Scientist: The target is the uncharacterized protein YghW from Escherichia coli O6:H1, with this sequence: MNNHFGKGLMAGLKATHADSAVNVTKFCADYKRGFVLGYSHRMYEKTGDRQLSAWEAGILTRRYGLDKEMVMDFFRENNSCSTLRFFMAGYRLEN

The starting design is a 63-residue minibinder: EDELIEILRELIKKAEEEGAPPETIRFLKSLLSMVKFFGRSPEFEKRVKEFLKEEFPDFDVDI

The two are predicted to dock like this:
């Protein structure tokens, strides 16, 4: 049985750019959630900027049509109000 | 003190001992770093543990 969340996480950690909404419509929500988190962390690994990474995760969550509650929990439990605030800013700004 | 962190450290150790591909080791190290930063969501922890069991069944690690 495939763990689509883990597969998406792996893809996101390796990605050099985020896929367009058209390219991801064929993937399930679990895969897309994993991808968003993995890609966000890869941006943090490259930039050292946790807030920017959270902001990017918010953008992708909105762009992919994901339920923000299922993604924002990961930022809520980092014991950091600023990362959650930046996540929501990205989510709201993307359209 | 974090169970998932210890699981990942053991997996990295075993992967290095058994000569796993460098990209596998890099992935495990990135995942360890990610777990340290994304907090303790029970759903995240559960799904990551299940993934590790499915992806790395050949290592002698208690997951």
């Amino acid at each position: 049985m495939n763990n689509h969340f883990g597969k998406g996480l792996m893809a996101g950690l390796k990605a050099t750019h985020a896929d367009s909404a058209v390219n991801v419509t064929k993937f399930c929500a679990d895969y897309k959630r994993g991808f968003v988190l993995g890609y966000s962390h890869r941006m943090y690994e490259k930039t050292g900027d946790r807030q920017l990474s959270a902001w990017e995760a918010g953008i992708l969550t909105r762009r992919y049509g994901l339920d923000k509650e299922m993604v924002m929990d990961f930022f809520r439990e980092n014991n950091s109000c600023s990362t959650l605030r930046f996540f929501m800013a990205g989510y709201r700004l993307e359209n | 003190e974090d169970e998932l962190i210890e699981i990942l450290r053991e997996l990295i150790k075993k992967a290095e001992e058994e000569g796993a591909p460098p990209e596998t080791i890099r992935f495990l190290k990135s995942l360890l770093s990610m777990v340290k930063f994304f907090g303790r969501s029970p759903e995240f922890e559960k799904r990551v543990k299940e993934f590790l069991k499915e992806e790395f069944p050949d290592f002698d690690v208690d997951i």

How does it sit on the target?

Colleague: Every structure and binding effect here is computed, not measured. The binder uses its second and third helices. On helix 2, Phe27 lies against target Met10 and Leu13, Met34 against target Leu9, Leu37 and His41, and Phe38 against target His41, Phe74 and Phe75. On helix 3, Phe44 meets target Phe5, Leu37 and Phe74, Arg47 pairs with target Asp30, and Phe51 covers target Gly6 and its neighbours. This design is our reference until a better one replaces it.

Scientist: What is the outcome of Phe37→Tyr with Phe44→Val?

Colleague: Impaired binding is predicted. In the reference, binder Phe37 rests on target Tyr44 and Arg50, and binder Phe44 covers a hydrophobic patch. Valine may be too small for that patch, but the design has no reliable placement, so its contacts are unknown.

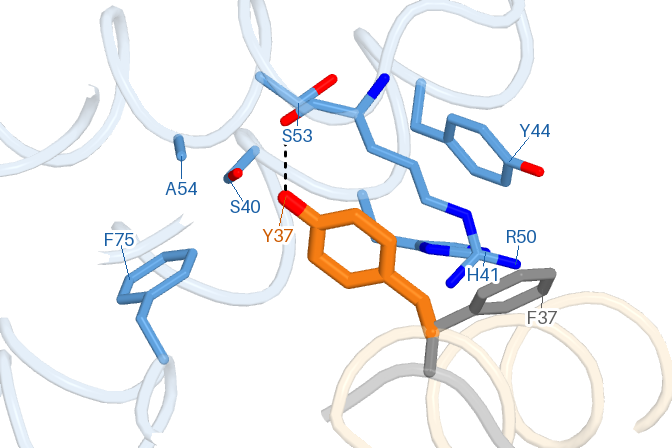
Phe37→Tyr, with the old side chain gray, the new one orange and target residues, including Tyr44 and Arg50, blue. Throughout, dashed lines are the polar contacts of just the one model drawn; the text counts only contacts that most of the models share.

Scientist: Does a design with Met34→Glu, Phe37→Ile and Ser41→Arg bind more tightly or more loosely?

Colleague: More loosely, by prediction, and its position is uncertain. Glutamate would bring a charge against target Leu9 and Leu37, which is probably costly. However, binder Phe37 and Ser41 also touch the target, the latter at Phe74, so the blame may be shared.

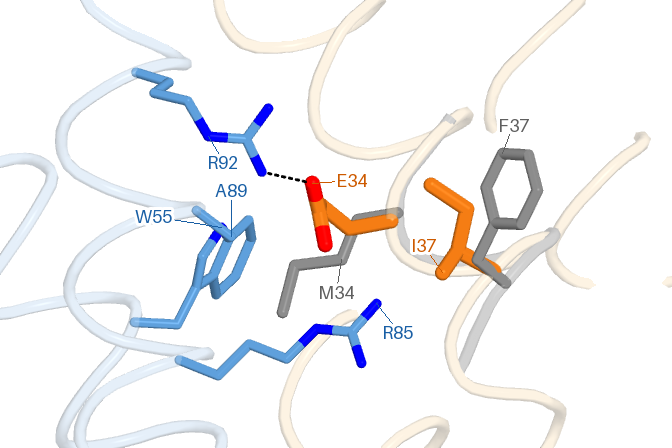
Met34→Glu and Phe37→Ile, with the old binder overlaid on the new pose, near target Trp55, Arg85 and Arg92.

Scientist: Which way does binding move with Ser30→His and Arg40→Leu?

Colleague: Downward, in the prediction. Binder Ser30 touches target Leu13 and hydrogen-bonds to target Glu45, while the binder's loop residue Arg40 only grazes target Glu77. Histidine might crowd the serine's site, though no dependable structure shows this.

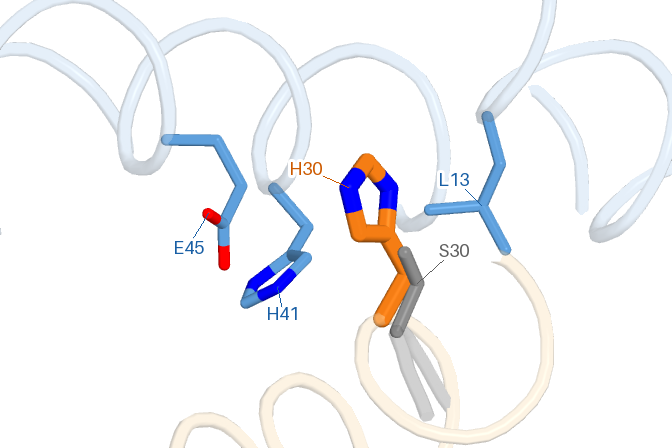
Ser30→His beside target Leu13, His41 and Glu45.

Scientist: Do Met34→Ser and Glu54→Val weaken or strengthen the association?

Colleague: They are predicted to weaken it, leaving no clear binding mode. Serine probably cannot span the target leucines as methionine does. Binder Glu54, which touches target Asn3, also gives way to a residue less suited to helices.

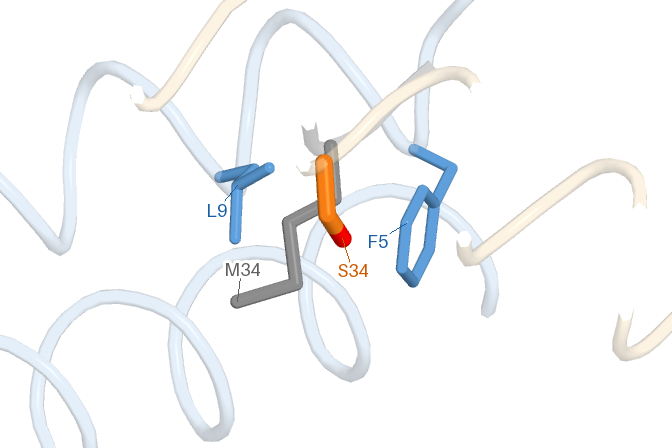
Met34→Ser, with the old binder overlaid on the new pose, near target Phe5 and Leu9.

Scientist: Characterise the outcome of Phe27→Leu with Phe37→Ile.

Colleague: Improved predicted binding, so this becomes the reference. Binder Leu27 keeps target Met10 and Leu13 and adds Lys14. Binder Ile37 keeps target Tyr44 but gives up Arg50 and a backbone hydrogen bond to Asn78. Smaller aliphatic groups may seat helix 2 better, although binder Arg26 now approaches the similarly charged target Arg42.

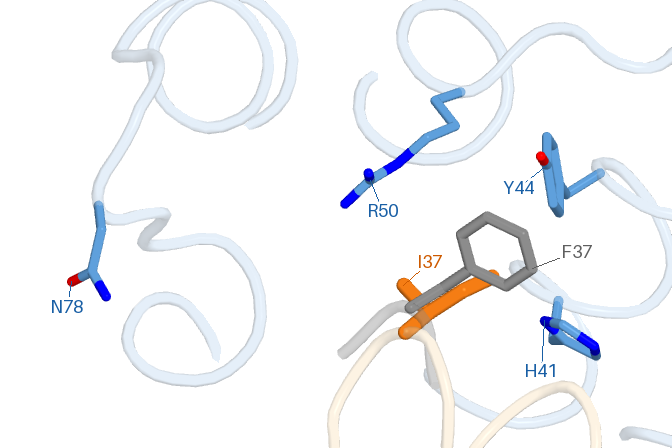
Phe37→Ile among target His41, Tyr44, Arg50 and Asn78.

Scientist: Is binding tighter or looser with Leu27→Phe, Ile37→Phe and Phe59→Tyr?

Colleague: Looser, as modelled. Binder position 27 loses target Lys14, and position 37 trades target Tyr44 for Arg50 and Asn78. Position 59 has no lasting contact either way, so the restored phenylalanines are the likelier cause.

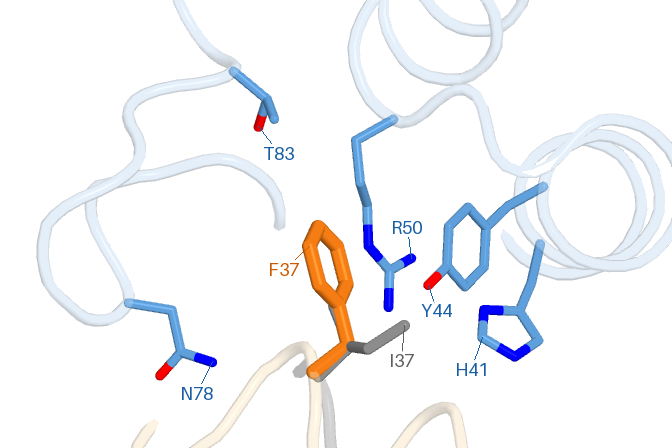
Ile37→Phe near target Tyr44, Arg50 and Asn78.

Scientist: Where does binding go with Ile37→Phe, Phe38→Leu and Glu43→Phe?

Colleague: Nowhere much; the prediction stays flat and the reference stands. Binder Leu38 retains target Phe74 and Phe75, and binder Phe37 meets target Arg50, Phe75 and Asn79. Position 43 exchanges a salt bridge with target Arg33 for contact with target Phe5 and Phe74. New packing may offset lost charge pairing.

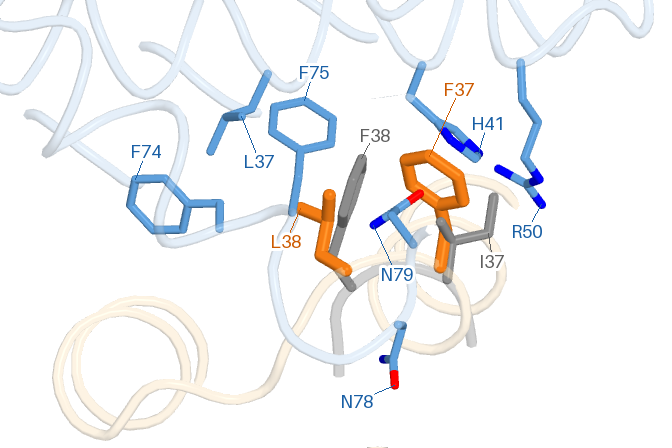
Phe38→Leu and Ile37→Phe near target Arg50, Phe74 and Phe75.

Scientist: Do Lys13→Arg and Arg47→Lys weaken or strengthen the association?

Colleague: Neither, by computation, and they are not kept. Binder position 13, on helix 1, makes no persistent contact. Binder Lys47 behaves like the arginine, lying on target Phe5 and pairing with target Asp30 near the positive Arg33.

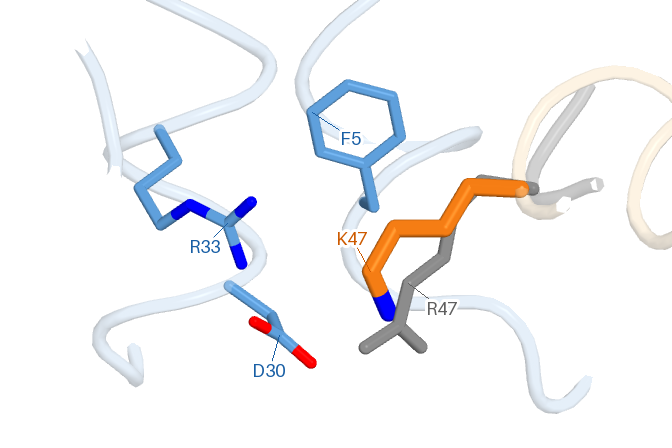
Arg47→Lys with target Phe5, Asp30 and Arg33.

Scientist: What comes of Arg26→Asp with Phe38→Val?

Colleague: Essentially unchanged predicted binding, so the reference stays. Binder Asp26 removes the like-charge encounter with target Arg42, while Val38 only brushes the target where phenylalanine lay against its Phe74 and Phe75. The effects may cancel, or both may be small.

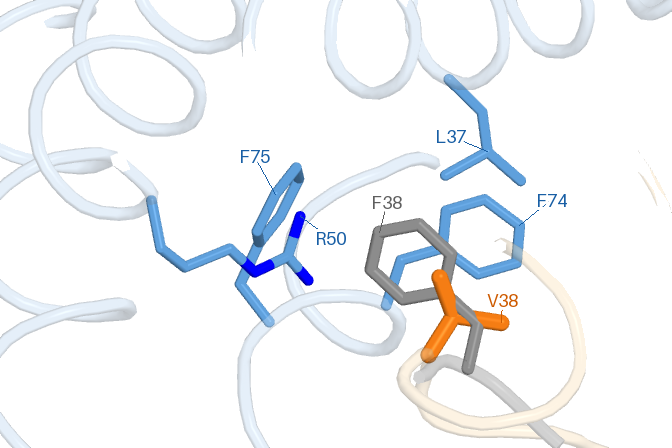
Phe38→Val near target Leu37, Phe74 and Phe75.

Scientist: Do Met34→Thr and Arg47→Val give tighter or looser binding?

Colleague: Looser, the prediction says. Binder Thr34 keeps target His41 but loses Leu9 and Leu37. Binder Val47 still touches target Phe5 but cannot pair with Asp30. Either loss could matter.

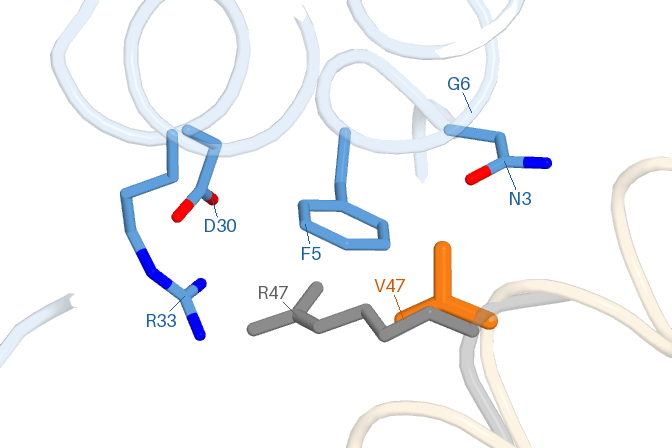
Arg47→Val with target Asn3, Phe5, Asp30 and Arg33.

Scientist: Which direction does binding take with Leu27→Ile, Phe44→Val and Arg47→Gln?

Colleague: Downward, as computed. Binder Ile27 loses target Leu13 and Lys14, binder Val44 loses target Phe5 and Leu9, and binder Gln47 lacks the links to target Asn3 and Asp30. Thinner contact across both helices plausibly explains it.

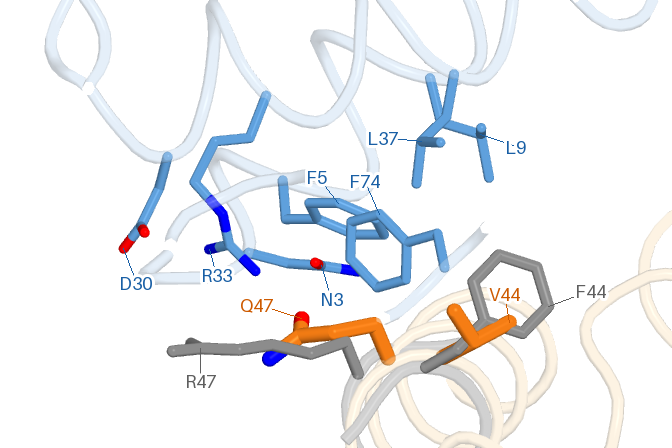
Arg47→Gln and Phe44→Val near target Phe5, Leu9, Asp30 and Phe74.

Scientist: Is the association weakened or strengthened by Arg26→Leu with Met34→Ser?

Colleague: Weakened, in the model. Binder position 26 no longer holds a positive charge near target Arg42, but binder Ser34 loses target Leu9 and Leu37, keeping only His41. As with threonine, a short polar side chain appears unable to replace methionine.

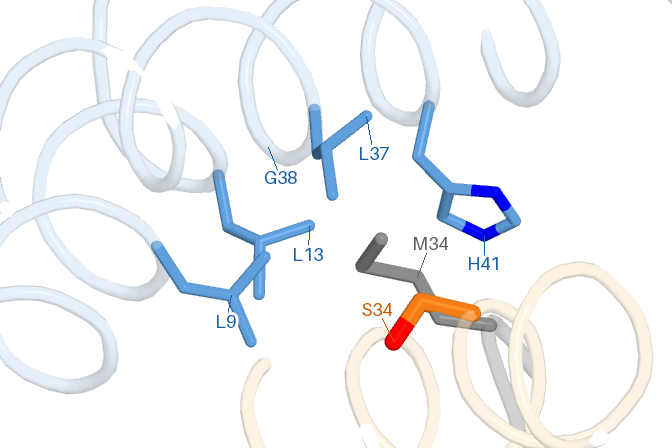
Met34→Ser among target Leu9, Leu13, Leu37 and His41.

Scientist: Characterise the outcome of Phe51→His with Glu54→His.

Colleague: Predicted binding is about the same, and neither is kept. Binder His51 retains target Met10 but loses Asn3, Gly6 and Lys7, and position 54 loses its faint touch on the target's N-terminus. The phenylalanine may contribute less than its coverage suggests.

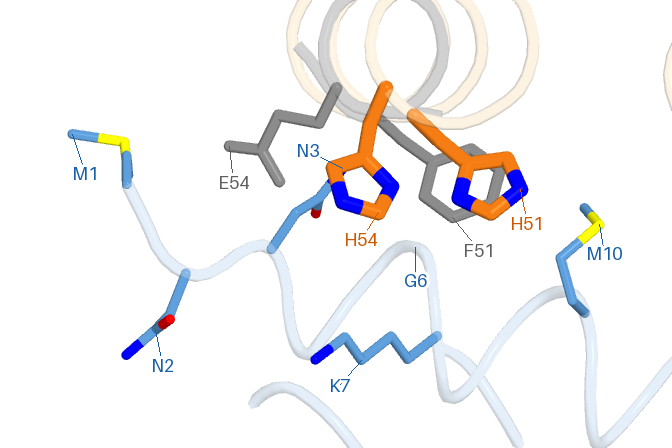
Phe51→His and Glu54→His near target Asn3, Gly6, Lys7 and Met10.

Scientist: With Arg47→Ser and Phe51→Gln, does the design bind more tightly or more loosely?

Colleague: Far more tightly, by prediction, and it becomes the reference. Binder Gln51 still lies on target Gly6, Lys7 and Met10, and adds hydrogen bonds to target Asn3 and the Lys7 backbone. Its amide seems to suit this partly polar surface. Binder Ser47 keeps target Asn3 and Phe5, shedding both the Asp30 salt bridge and the nearby charge of Arg33. Binder Leu31 also gains target Met10. The credit belongs to the pair of substitutions.

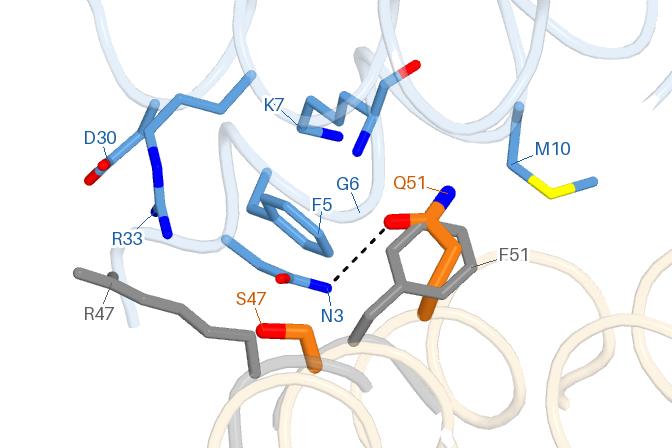
Phe51→Gln and Arg47→Ser with target Asn3, Phe5, Lys7, Asp30 and Arg33.

Scientist: Which way does binding move with Leu31→Lys and Glu54→Gln?

Colleague: Sharply downward in the prediction, with no trustworthy placement. In the reference, binder Leu31 sits on target Met10 and Leu13, and binder Glu54 pairs with target Lys7. Lysine would put a charge on that hydrophobic surface and glutamine would forfeit the salt bridge, so both may hurt.

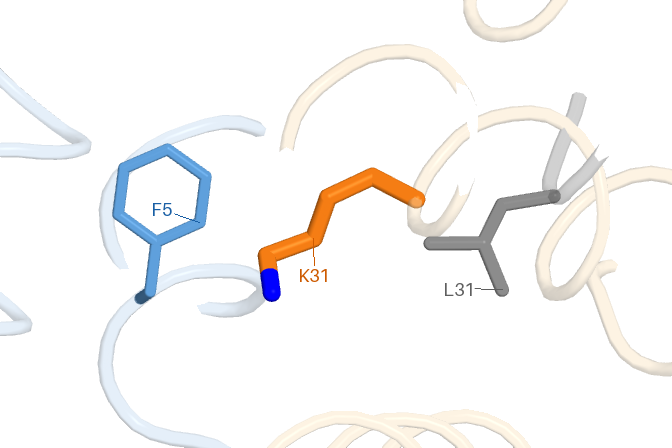
Leu31→Lys, with the old binder overlaid on the new pose, near target Phe5.

Scientist: Do Arg40→Gly and Gln51→Phe weaken or strengthen the association?

Colleague: They are predicted to weaken it greatly. Binder Phe51 touches target Gly6 and Met10 but cannot make glutamine's hydrogen bonds, and binder Gly40 loses arginine's hydrogen bond to target Asn78. Binder Leu27 and Leu31 also slip off target Leu13. This supports a role for Gln51 without isolating it.

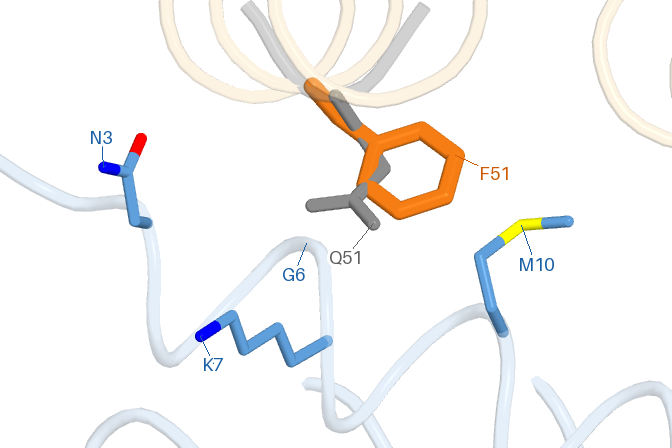
Gln51→Phe against target Asn3, Gly6, Lys7 and Met10.

Scientist: What is the outcome of Glu6→Arg, Ser41→Asn and Val48→Leu?

Colleague: Improved predicted binding, and all three are kept. Binder position 6 has no stable contact, position 41 still touches target Phe74, and position 48 still just grazes target Leu9. Some contacts even disappear, including binder Gln51's bond to the target Lys7 backbone. The contacts do not explain this gain.

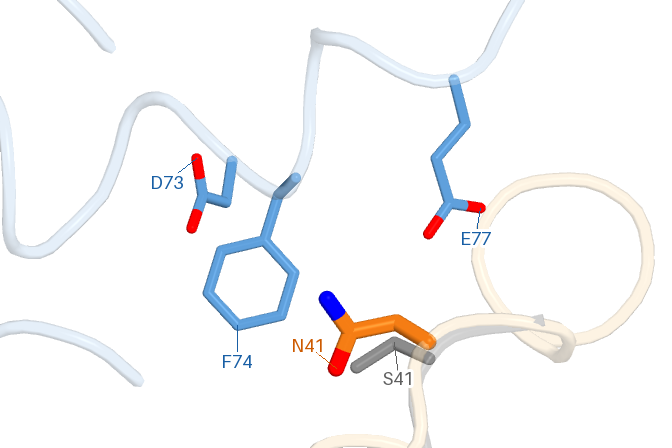
Ser41→Asn near target Asp73, Phe74 and Glu77.

Scientist: Which design is best overall?

Colleague: That one, with a confidently modelled interface and far better predicted binding than the start. It carries Glu6→Arg, Phe27→Leu, Phe37→Ile, Ser41→Asn, Arg47→Ser, Val48→Leu and Phe51→Gln: EDELIRILRELIKKAEEEGAPPETIRLLKSLLSMVKIFGRNPEFEKSLKEQLKEEFPDFDVDI

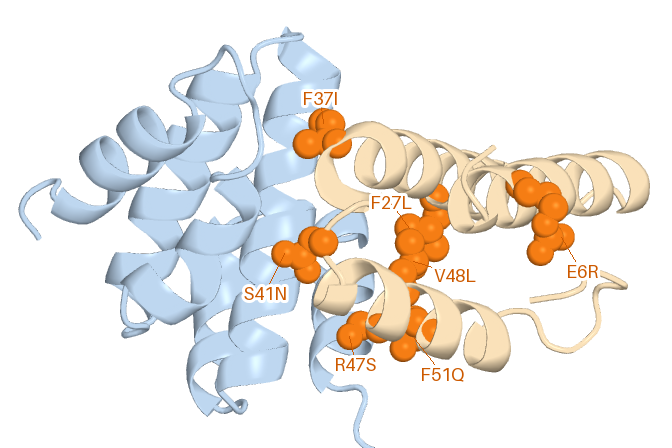
The final complex, with the target pale blue, the binder pale orange and side chains changed from the start as orange spheres.

Scientist: What does this target want from a binder?

Colleague: The predictions favor a hydrophobic centre: binder Leu27 and Leu31 on target Met10 and Leu13, a long Met34 reaching target Leu9 and Leu37, Ile37 on target Tyr44, and Phe44 on target Phe5 and Leu9. Beside it they favor neutral polar residues, with binder Gln51 hydrogen-bonding to target Asn3 and a small Ser47 against target Phe5. Binder Ser30 and Ser33 keep hydrogen bonds to target Glu45 and His41, while binder position 38 seems to tolerate smaller hydrophobic groups.

Because the substitutions come in groups, each preference is an inference. The predictions argue against charge at binder positions 31 and 34, short side chains at 34 and 44, and a return to phenylalanine at 27 or 51.